The target, a gammaproteobacterial methylated-DNA--[protein]-cysteine S-methyltransferase: MKPSFIKTPIGNFLAHFKDRYLIKLELVNSDEKLFLDQNLQETIDQLIKGKISVNELPLNINELEGTEFQKKVWKSLTKIKYGGTSSYKEIAVSINNPSAVRAVGSACRLNPIPLIIPCHRVLRTDGSIGKYVFGKTNKHKLLKLESYESRNRNKK

The starting design, a 94-residue minibinder: SSAKRILARIKKRMKIIDAALDKLRKNKKANDDSIEAAKIIIVLISRLIKKVKNSPLSEARRHVLILWLSRFLIEAREILERFEEKLRRKRRRR

Computed backbone of the complex, before any changes:
């Protein structure tokens, strides 16, 4: 299956599908022109602006490569609303494993579809940012973007 | 509302296509019937894409539905290619 190329505020990615389901988002550093996947790009633009949720995408956590524990964590991440945050401890509690805070952090970093499965929305209990698979600068950028977009959208 | 009813109808058709694709993926018999079934599903998906594009649904909603349908279409075409290749191999070995 040929991967789909997209552009985002935190970099350019190849999106890998297995049959109908998105299974991996891979950061690419190449300047080489890849053919932009128009349908995916337009949908991801809407997702990044908070106009659709991850739960509307062709994504099935059960189809991802990972342990059952990791999949429980990733499923819990999809429940964190756009513009909101959670903590590693709150995630551990939500999956009925309250002592597994370090393991939750590891599972977040092993998220195969960062940006879309929102591991960037998980902070430490004291509100400090924690680690991110694409670095703390990009985590800050996503959190800032979501805060800004949420404020403008919530003017309703 | 009219838009909500249209969305529900599109989603119902997508569930039927989803189930039909799952059945075809599991079908290991490469024959004229399986090839025809795959071709029919491809036509149904293509017609539904056109319906979504011409619908009064919001831009965000249309993008999401077209993404799903484009993935179904790619999958259906890969299944068809698999059946066609298997049938070609059977005919050469006889």
């Amino acid at each position: 299956m040929k991967p789909s190329f997209i552009k985002t505020p935190i970099g350019n990615f190849l999106a890998h599908f297995k049959d109908r389901y998105l299974i991996k988002l891979e950061l690419v550093n190449s300047d080489e022109k890849l053919f932009l996947d128009q349908n995916l790009q337009e949908t991801i633009d809407q997702l990044i602006k908070g106009k659709i949720s991850v739960n509307e995408l062709p994504l099935n956590i059960n189809e991802l490569e990972g342990t059952e524990f990791q999949k429980k964590v990733w499923k819990s991440l999809t429940k964190i609303k756009y513009g909101g945050t959670s903590s590693y401890k709150e995630i551990a509690v939500s999956i009925n494993n309250p002592s597994a805070v370090r393991a939750v952090g590891s599972a977040c970093r092993l998220n195969p579809i960062p940006l879309i499965i929102p591991c960037h929305r998980v902070l430490r209990t004291d509100g400090s940012i924690g680690k991110y698979v694409f670095g703390k600068t990009n985590k800050h950028k996503l959190l800032k973007l979501e805060s800004y977009e949420s404020r403008n959208r919530n003017k309703k | 509302s009219s838009a909500k009813r249209i969305l529900a109808r599109i989603k119902k058709r997508m569930k039927i296509i989803d189930a039909a694709l799952d059945k075809l993926r599991k079908n290991k018999k490469a024959n004229d019937d399986s090839i025809e079934a795959a071709k029919i599903i491809i036509v149904l998906i293509s017609r539904l894409i056109k319906k979504v594009k011409n619908s009064p649904l919001s831009e965000a909603r249309r993008h999401v539905l077209i993404l799903w349908l484009s993935r179904f279409l790619i999958e259906a075409r890969e299944i068809l290619e698999r059946f066609e290749e298997k049938l070609r191999r059977k005919r050469r070995r006889r």

The site combined nonpolar target residues (Phe17, Tyr21, Leu40, Ile52, Leu57, Pro58) with a loop bearing Asp19 and Arg20 and a helix bearing Glu42, Thr43 and Gln46. The binder laid its third helix across this surface, while its first helix approached the loop. Binding was never measured, and all structures and outcomes here came from a predictive model.

The first mutant, I66K/R71Q, ranked worse than the starting design. Binder position 66 only grazed the target's Asn39 with either side chain, and Gln71 lay against target Phe17 and Arg20 as arginine had. These similar contacts left the decline unexplained.

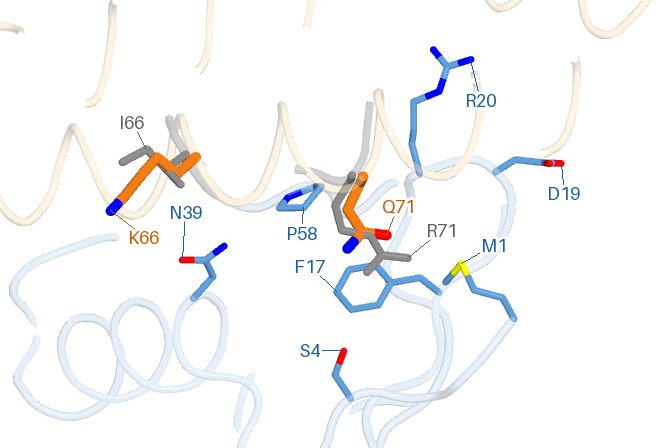
R71Q and I66K near target Phe17, Arg20 and Asn39, with old side chains gray, new ones orange and target residues blue. These views use one predicted model apiece and draw its polar contacts as dashes; the text follows the consensus of the predictions, so the two can differ.

L44I/A60P was expected to enhance affinity and became the working design. Binder position 44, in the second helix, made no lasting target contact before or after. Ala60 had only brushed target Gln46, Lys51 and Ile52, whereas Pro60 packed against Gln46 and Lys51. Proline often suits the first turn of a helix and probably helped here, although neither swap was tested alone.

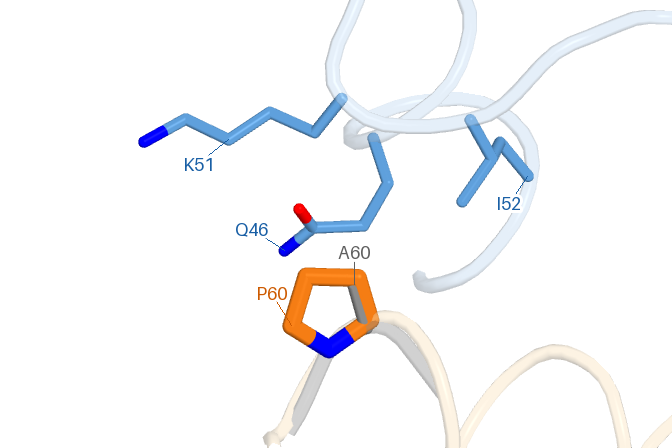
A60P beside target Gln46, Lys51 and Ile52.

L67K ranked far worse. The binder's Leu67 had nestled among target Leu40, Thr43 and Pro58, and with lysine the model could not place the binder reliably. Burying a charge in such nonpolar surroundings was a likely cause.

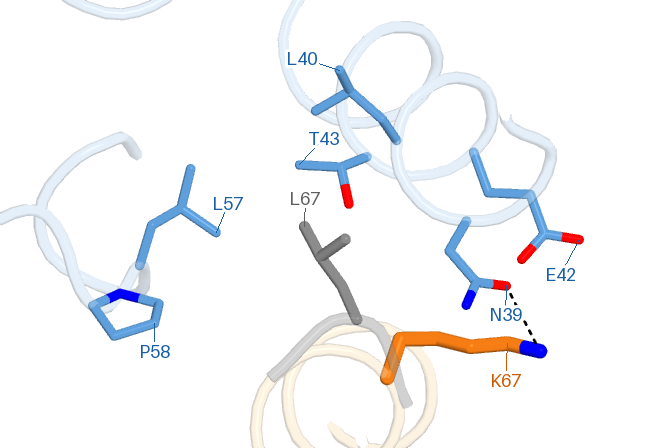
L67K among target Leu40, Thr43 and Pro58.

F72Y/E75D underperformed in silico. The binder's Tyr72 rested on target Arg20 as phenylalanine had. Asp75 kept the salt bridge to Arg20, but the shorter acid no longer packed against target Asp19, while remaining near its like charge. Binder Arg71 also lost a hydrogen bond to the Asp19 backbone, suggesting a poorer fit along this loop.

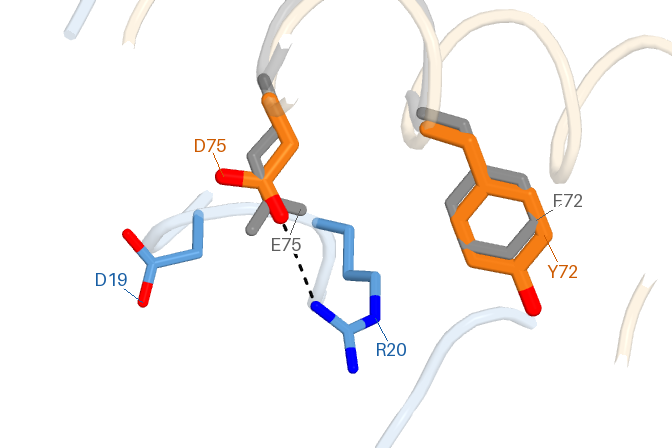
E75D and F72Y beside target Asp19 and Arg20.

P60Q/R71Q/F72L was computed to be strongly unfavorable. In the binder, Gln60 touched target Gln46 and Ile52 instead of Gln46 and Lys51, and Leu72 still met target Arg20. Gln71 kept its packing but lacked arginine's hydrogen bond to the target's Asp19 backbone. Any of the three swaps could have contributed.

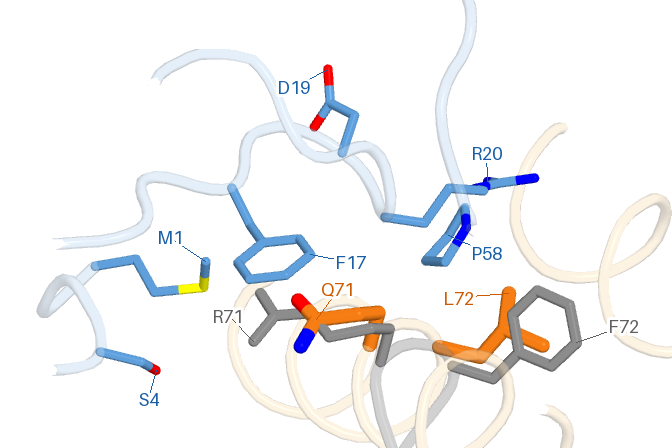
R71Q and F72L near target Phe17, Asp19 and Arg20.

L67Y was expected to reduce affinity sharply. The binder's Tyr67 packed on target Asn39 and Leu40, giving up leucine's contacts with Thr43 and Pro58. The whole binder shifted, and its Asp22 lost a salt bridge to target Arg20. The bulky, hydroxyl-bearing ring apparently did not fit where leucine had.

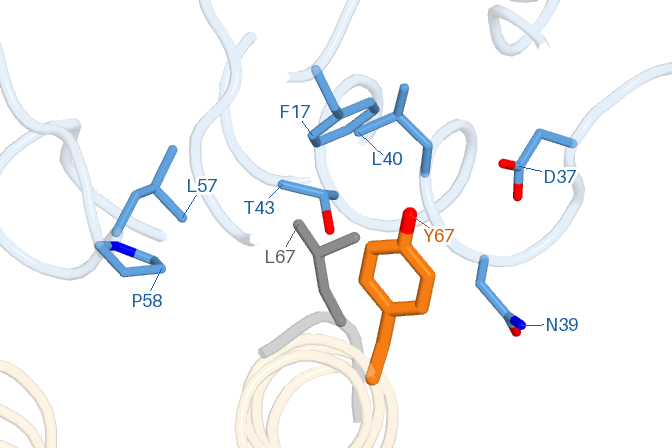
L67Y among target Asn39, Leu40, Thr43 and Pro58.

H63K ranked worse. The binder's His63 had hydrogen-bonded to target Glu42, and lysine formed a salt bridge instead, keeping the backbone hydrogen bond to target Thr43. The contacts offered no clear reason for the drop, though an exposed ion pair may not repay the cost of ordering a flexible side chain.

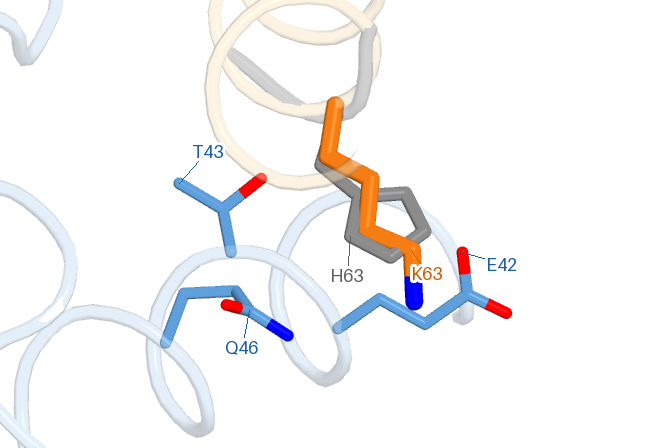
H63K beside target Glu42, Thr43 and Gln46.

D18G outperformed the working design in silico and replaced it. In the binder's first helix, Asp18's salt bridge to target Arg20 gave way to a backbone hydrogen bond from Gly18 to the same residue. Removing the side chain may have let the helix settle closer. The gain came even though binder His63 lost its hydrogen bond to target Glu42.

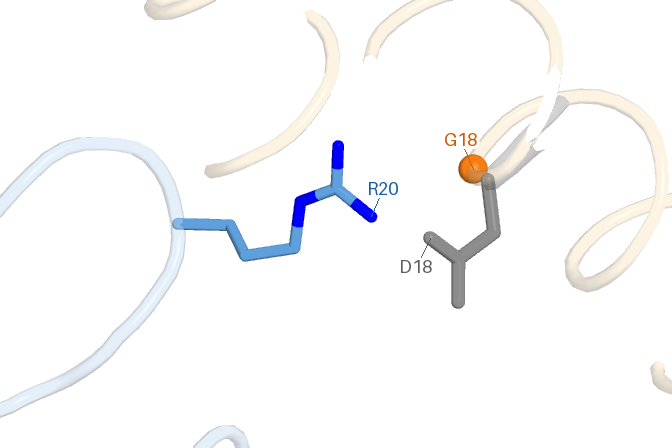
D18G beside target Arg20.

G18H/D22V/R71D ranked far worse, and no dependable binding mode emerged. The swaps put bulk at binder position 18, removed Asp22's salt bridge to target Arg20, and placed an acid where Arg71 had bonded to the backbone of target Asp19. All three disturbed partners of one loop, so their effects could not be separated.

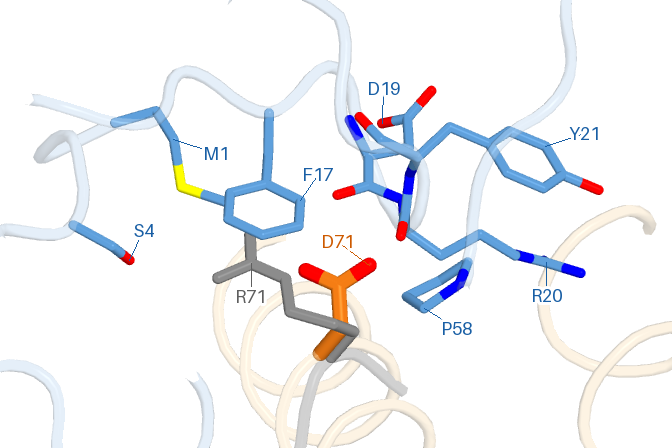
R71D, overlaid on the earlier design's pose, near target Phe17, Asp19 and Arg20.

For P60D/R71A/F72A, the computed effect was also severely unfavorable, and the binder's placement was uncertain. Its Pro60 had packed on target Gln46 and Lys51, Arg71 on Phe17 and Arg20, and Phe72 on Arg20. Trimming two large side chains to alanine presumably removed much of that packing, though the new acid may also have mattered.

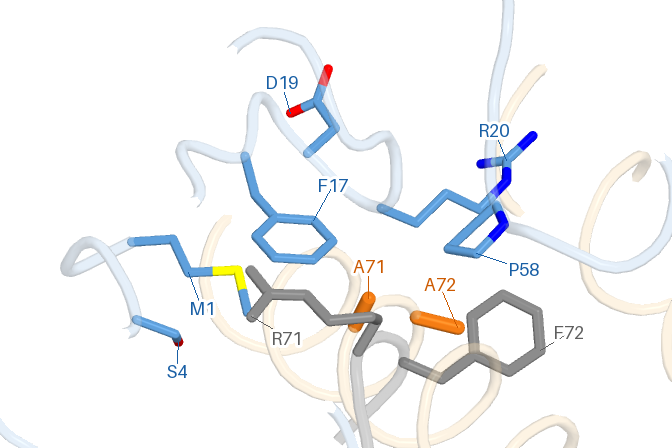
R71A and F72A near target Phe17 and Arg20.

D22E was expected to reduce affinity. The binder's Asp22 had formed a salt bridge with target Arg20, but glutamate made only glancing contact. With the charge unchanged, the extra methylene probably carried the carboxylate out of position.

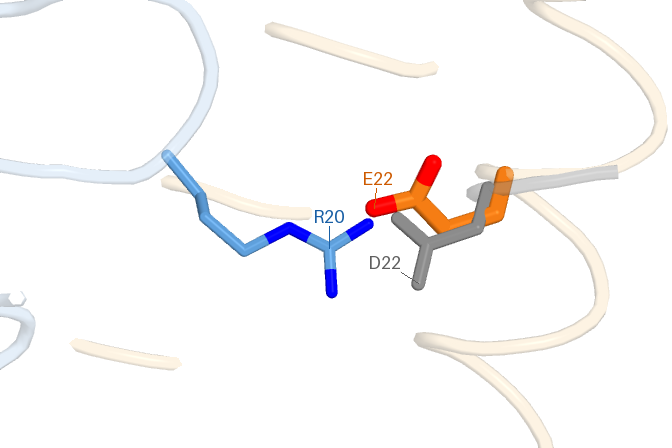
D22E beside target Arg20.

R25K/H63A/I66K ranked better and became the working design. The binder's Lys25 kept the salt bridge to target Asp19 without arginine's close approach to the like charge of target Arg20. Ala63 preserved the packing on target Glu42 and the backbone bond to Thr43, while Lys66 now paired with Glu42. Binder Glu59 also gained a hydrogen bond to target Gln46. Lys66 had formed no such pair in I66K/R71Q, so the smaller neighbor at 63 may have made room, but no single swap could be credited.

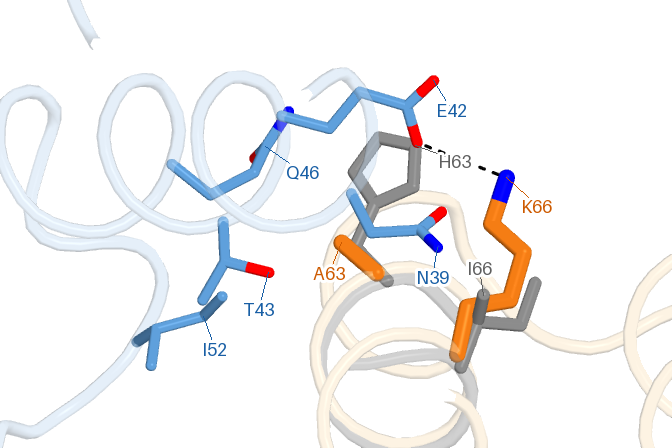
H63A and I66K near target Asn39, Glu42 and Thr43.

R82H ranked about level with the working design and was not kept. Neither side chain at this binder position, farther along the third helix, held a steady contact with the target, consistent with the neutral result.

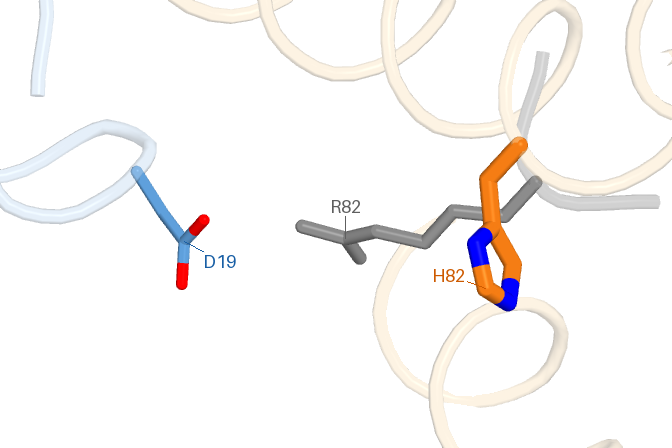
R82H with target Asp19.

R61E/W68F/E75D underperformed badly in silico. Reversing the charge at binder position 61 abolished its salt bridge to target Glu56. Phe68 still packed on target Leu57 and Pro58, but lost tryptophan's contact with Tyr21 and, lacking the indole NH, its hydrogen bond to the Glu56 backbone. Asp75 stayed paired with target Arg20. New bonds from binder Arg71 to target Ser4 and Asp37 evidently did not compensate.

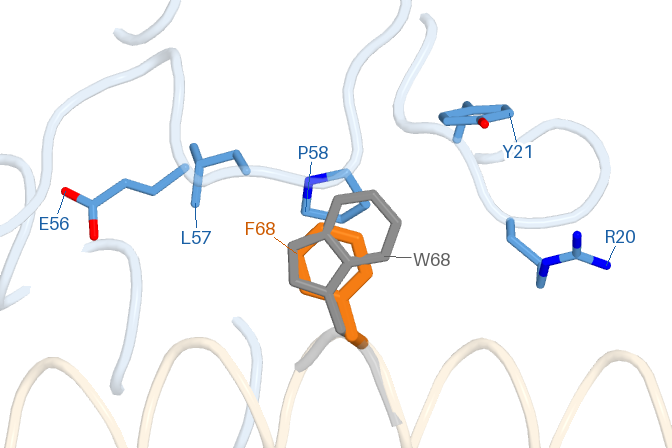
W68F among target Tyr21, Glu56, Leu57 and Pro58.

V64A/L67F was computed to be highly unfavorable. The binder's Val64 had packed on target Ile52 and Glu56, which alanine scarcely reached. Phe67 gained target Phe17 but lost Thr43, and the binder's Lys66 and Trp68 parted from target Glu42 and Tyr21, respectively. As with tyrosine, a ring at 67 seemed to disrupt the fit, although the loss of valine could also have been responsible.

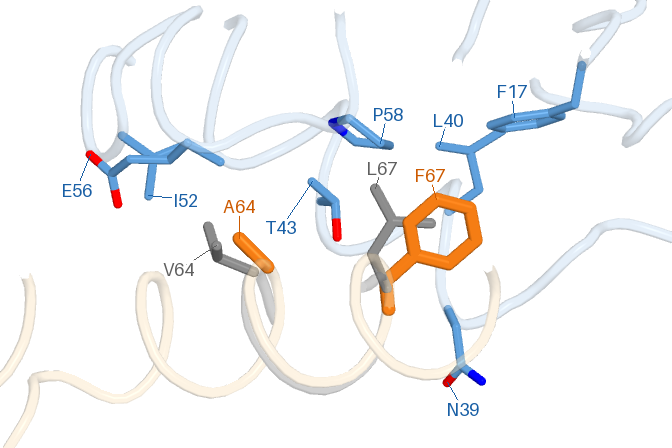
L67F and V64A among target Phe17, Leu40, Thr43, Ile52 and Pro58.

E59M/E75Y ranked worse. The binder's Met59 packed on target Glu42 and Gln46 but lost glutamate's hydrogen bond to Gln46. Tyr75 removed the like charge near target Asp19, along with the salt bridge to Arg20, and binder Arg71 let go of the Asp19 backbone. Packing appeared to be a poor substitute for these polar bonds.

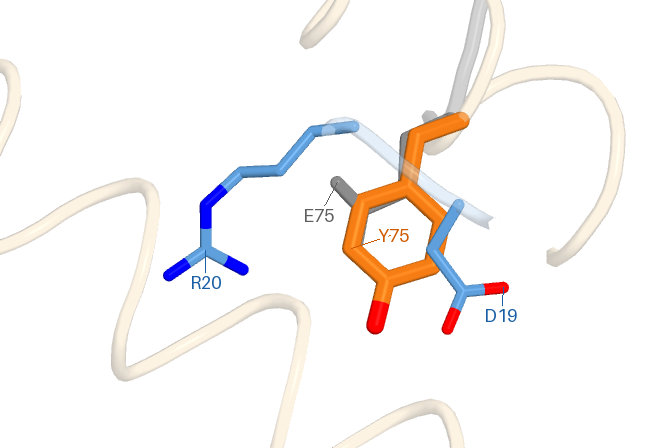
E75Y beside target Asp19 and Arg20.

The best design overall carried D18G/R25K/L44I/A60P/H63A/I66K and ranked far better than the start, with a confidently predicted interface.

Its sequence: SSAKRILARIKKRMKIIGAALDKLKKNKKANDDSIEAAKIIIVIISRLIKKVKNSPLSEPRRAVLKLWLSRFLIEAREILERFEEKLRRKRRRR

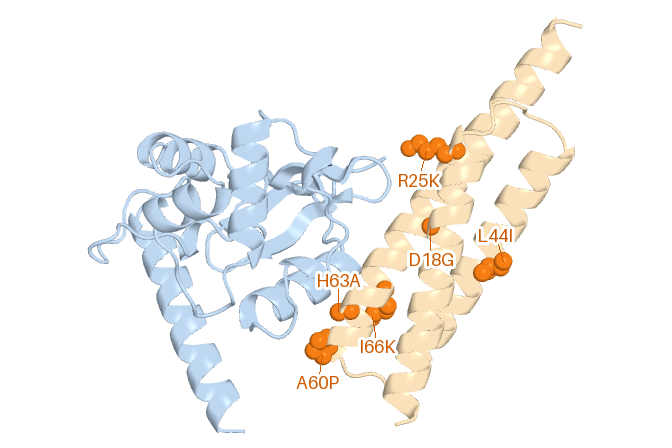
The final complex, with the target pale blue, the binder pale orange and side chains that differ from the start as orange spheres.

Overall, the predictions favored a closely fitted nonpolar center on the binder's third helix. The clearest preference was leucine at 67, against target Leu40, Thr43 and Pro58. Beside it, the better designs kept Val64 on target Ile52 and Trp68 on Tyr21, Leu57 and Pro58, though those were only changed in combination.

At the target's Asp19–Arg20 loop, the predictions favored glycine at binder position 18 and a short acid at 22, with less direct support for Lys25, Arg71, Phe72 and Glu75. On the opposite side, they favored a combination of binder Glu59 and Pro60 at target Gln46, Arg61 at Glu56, and a small Ala63 with Lys66 at Glu42. The changes to avoid, by these calculations, were a charge or aromatic ring at 67, lysine at 63, a longer acid at 22, and combinations that shrank the central side chains or replaced Arg71.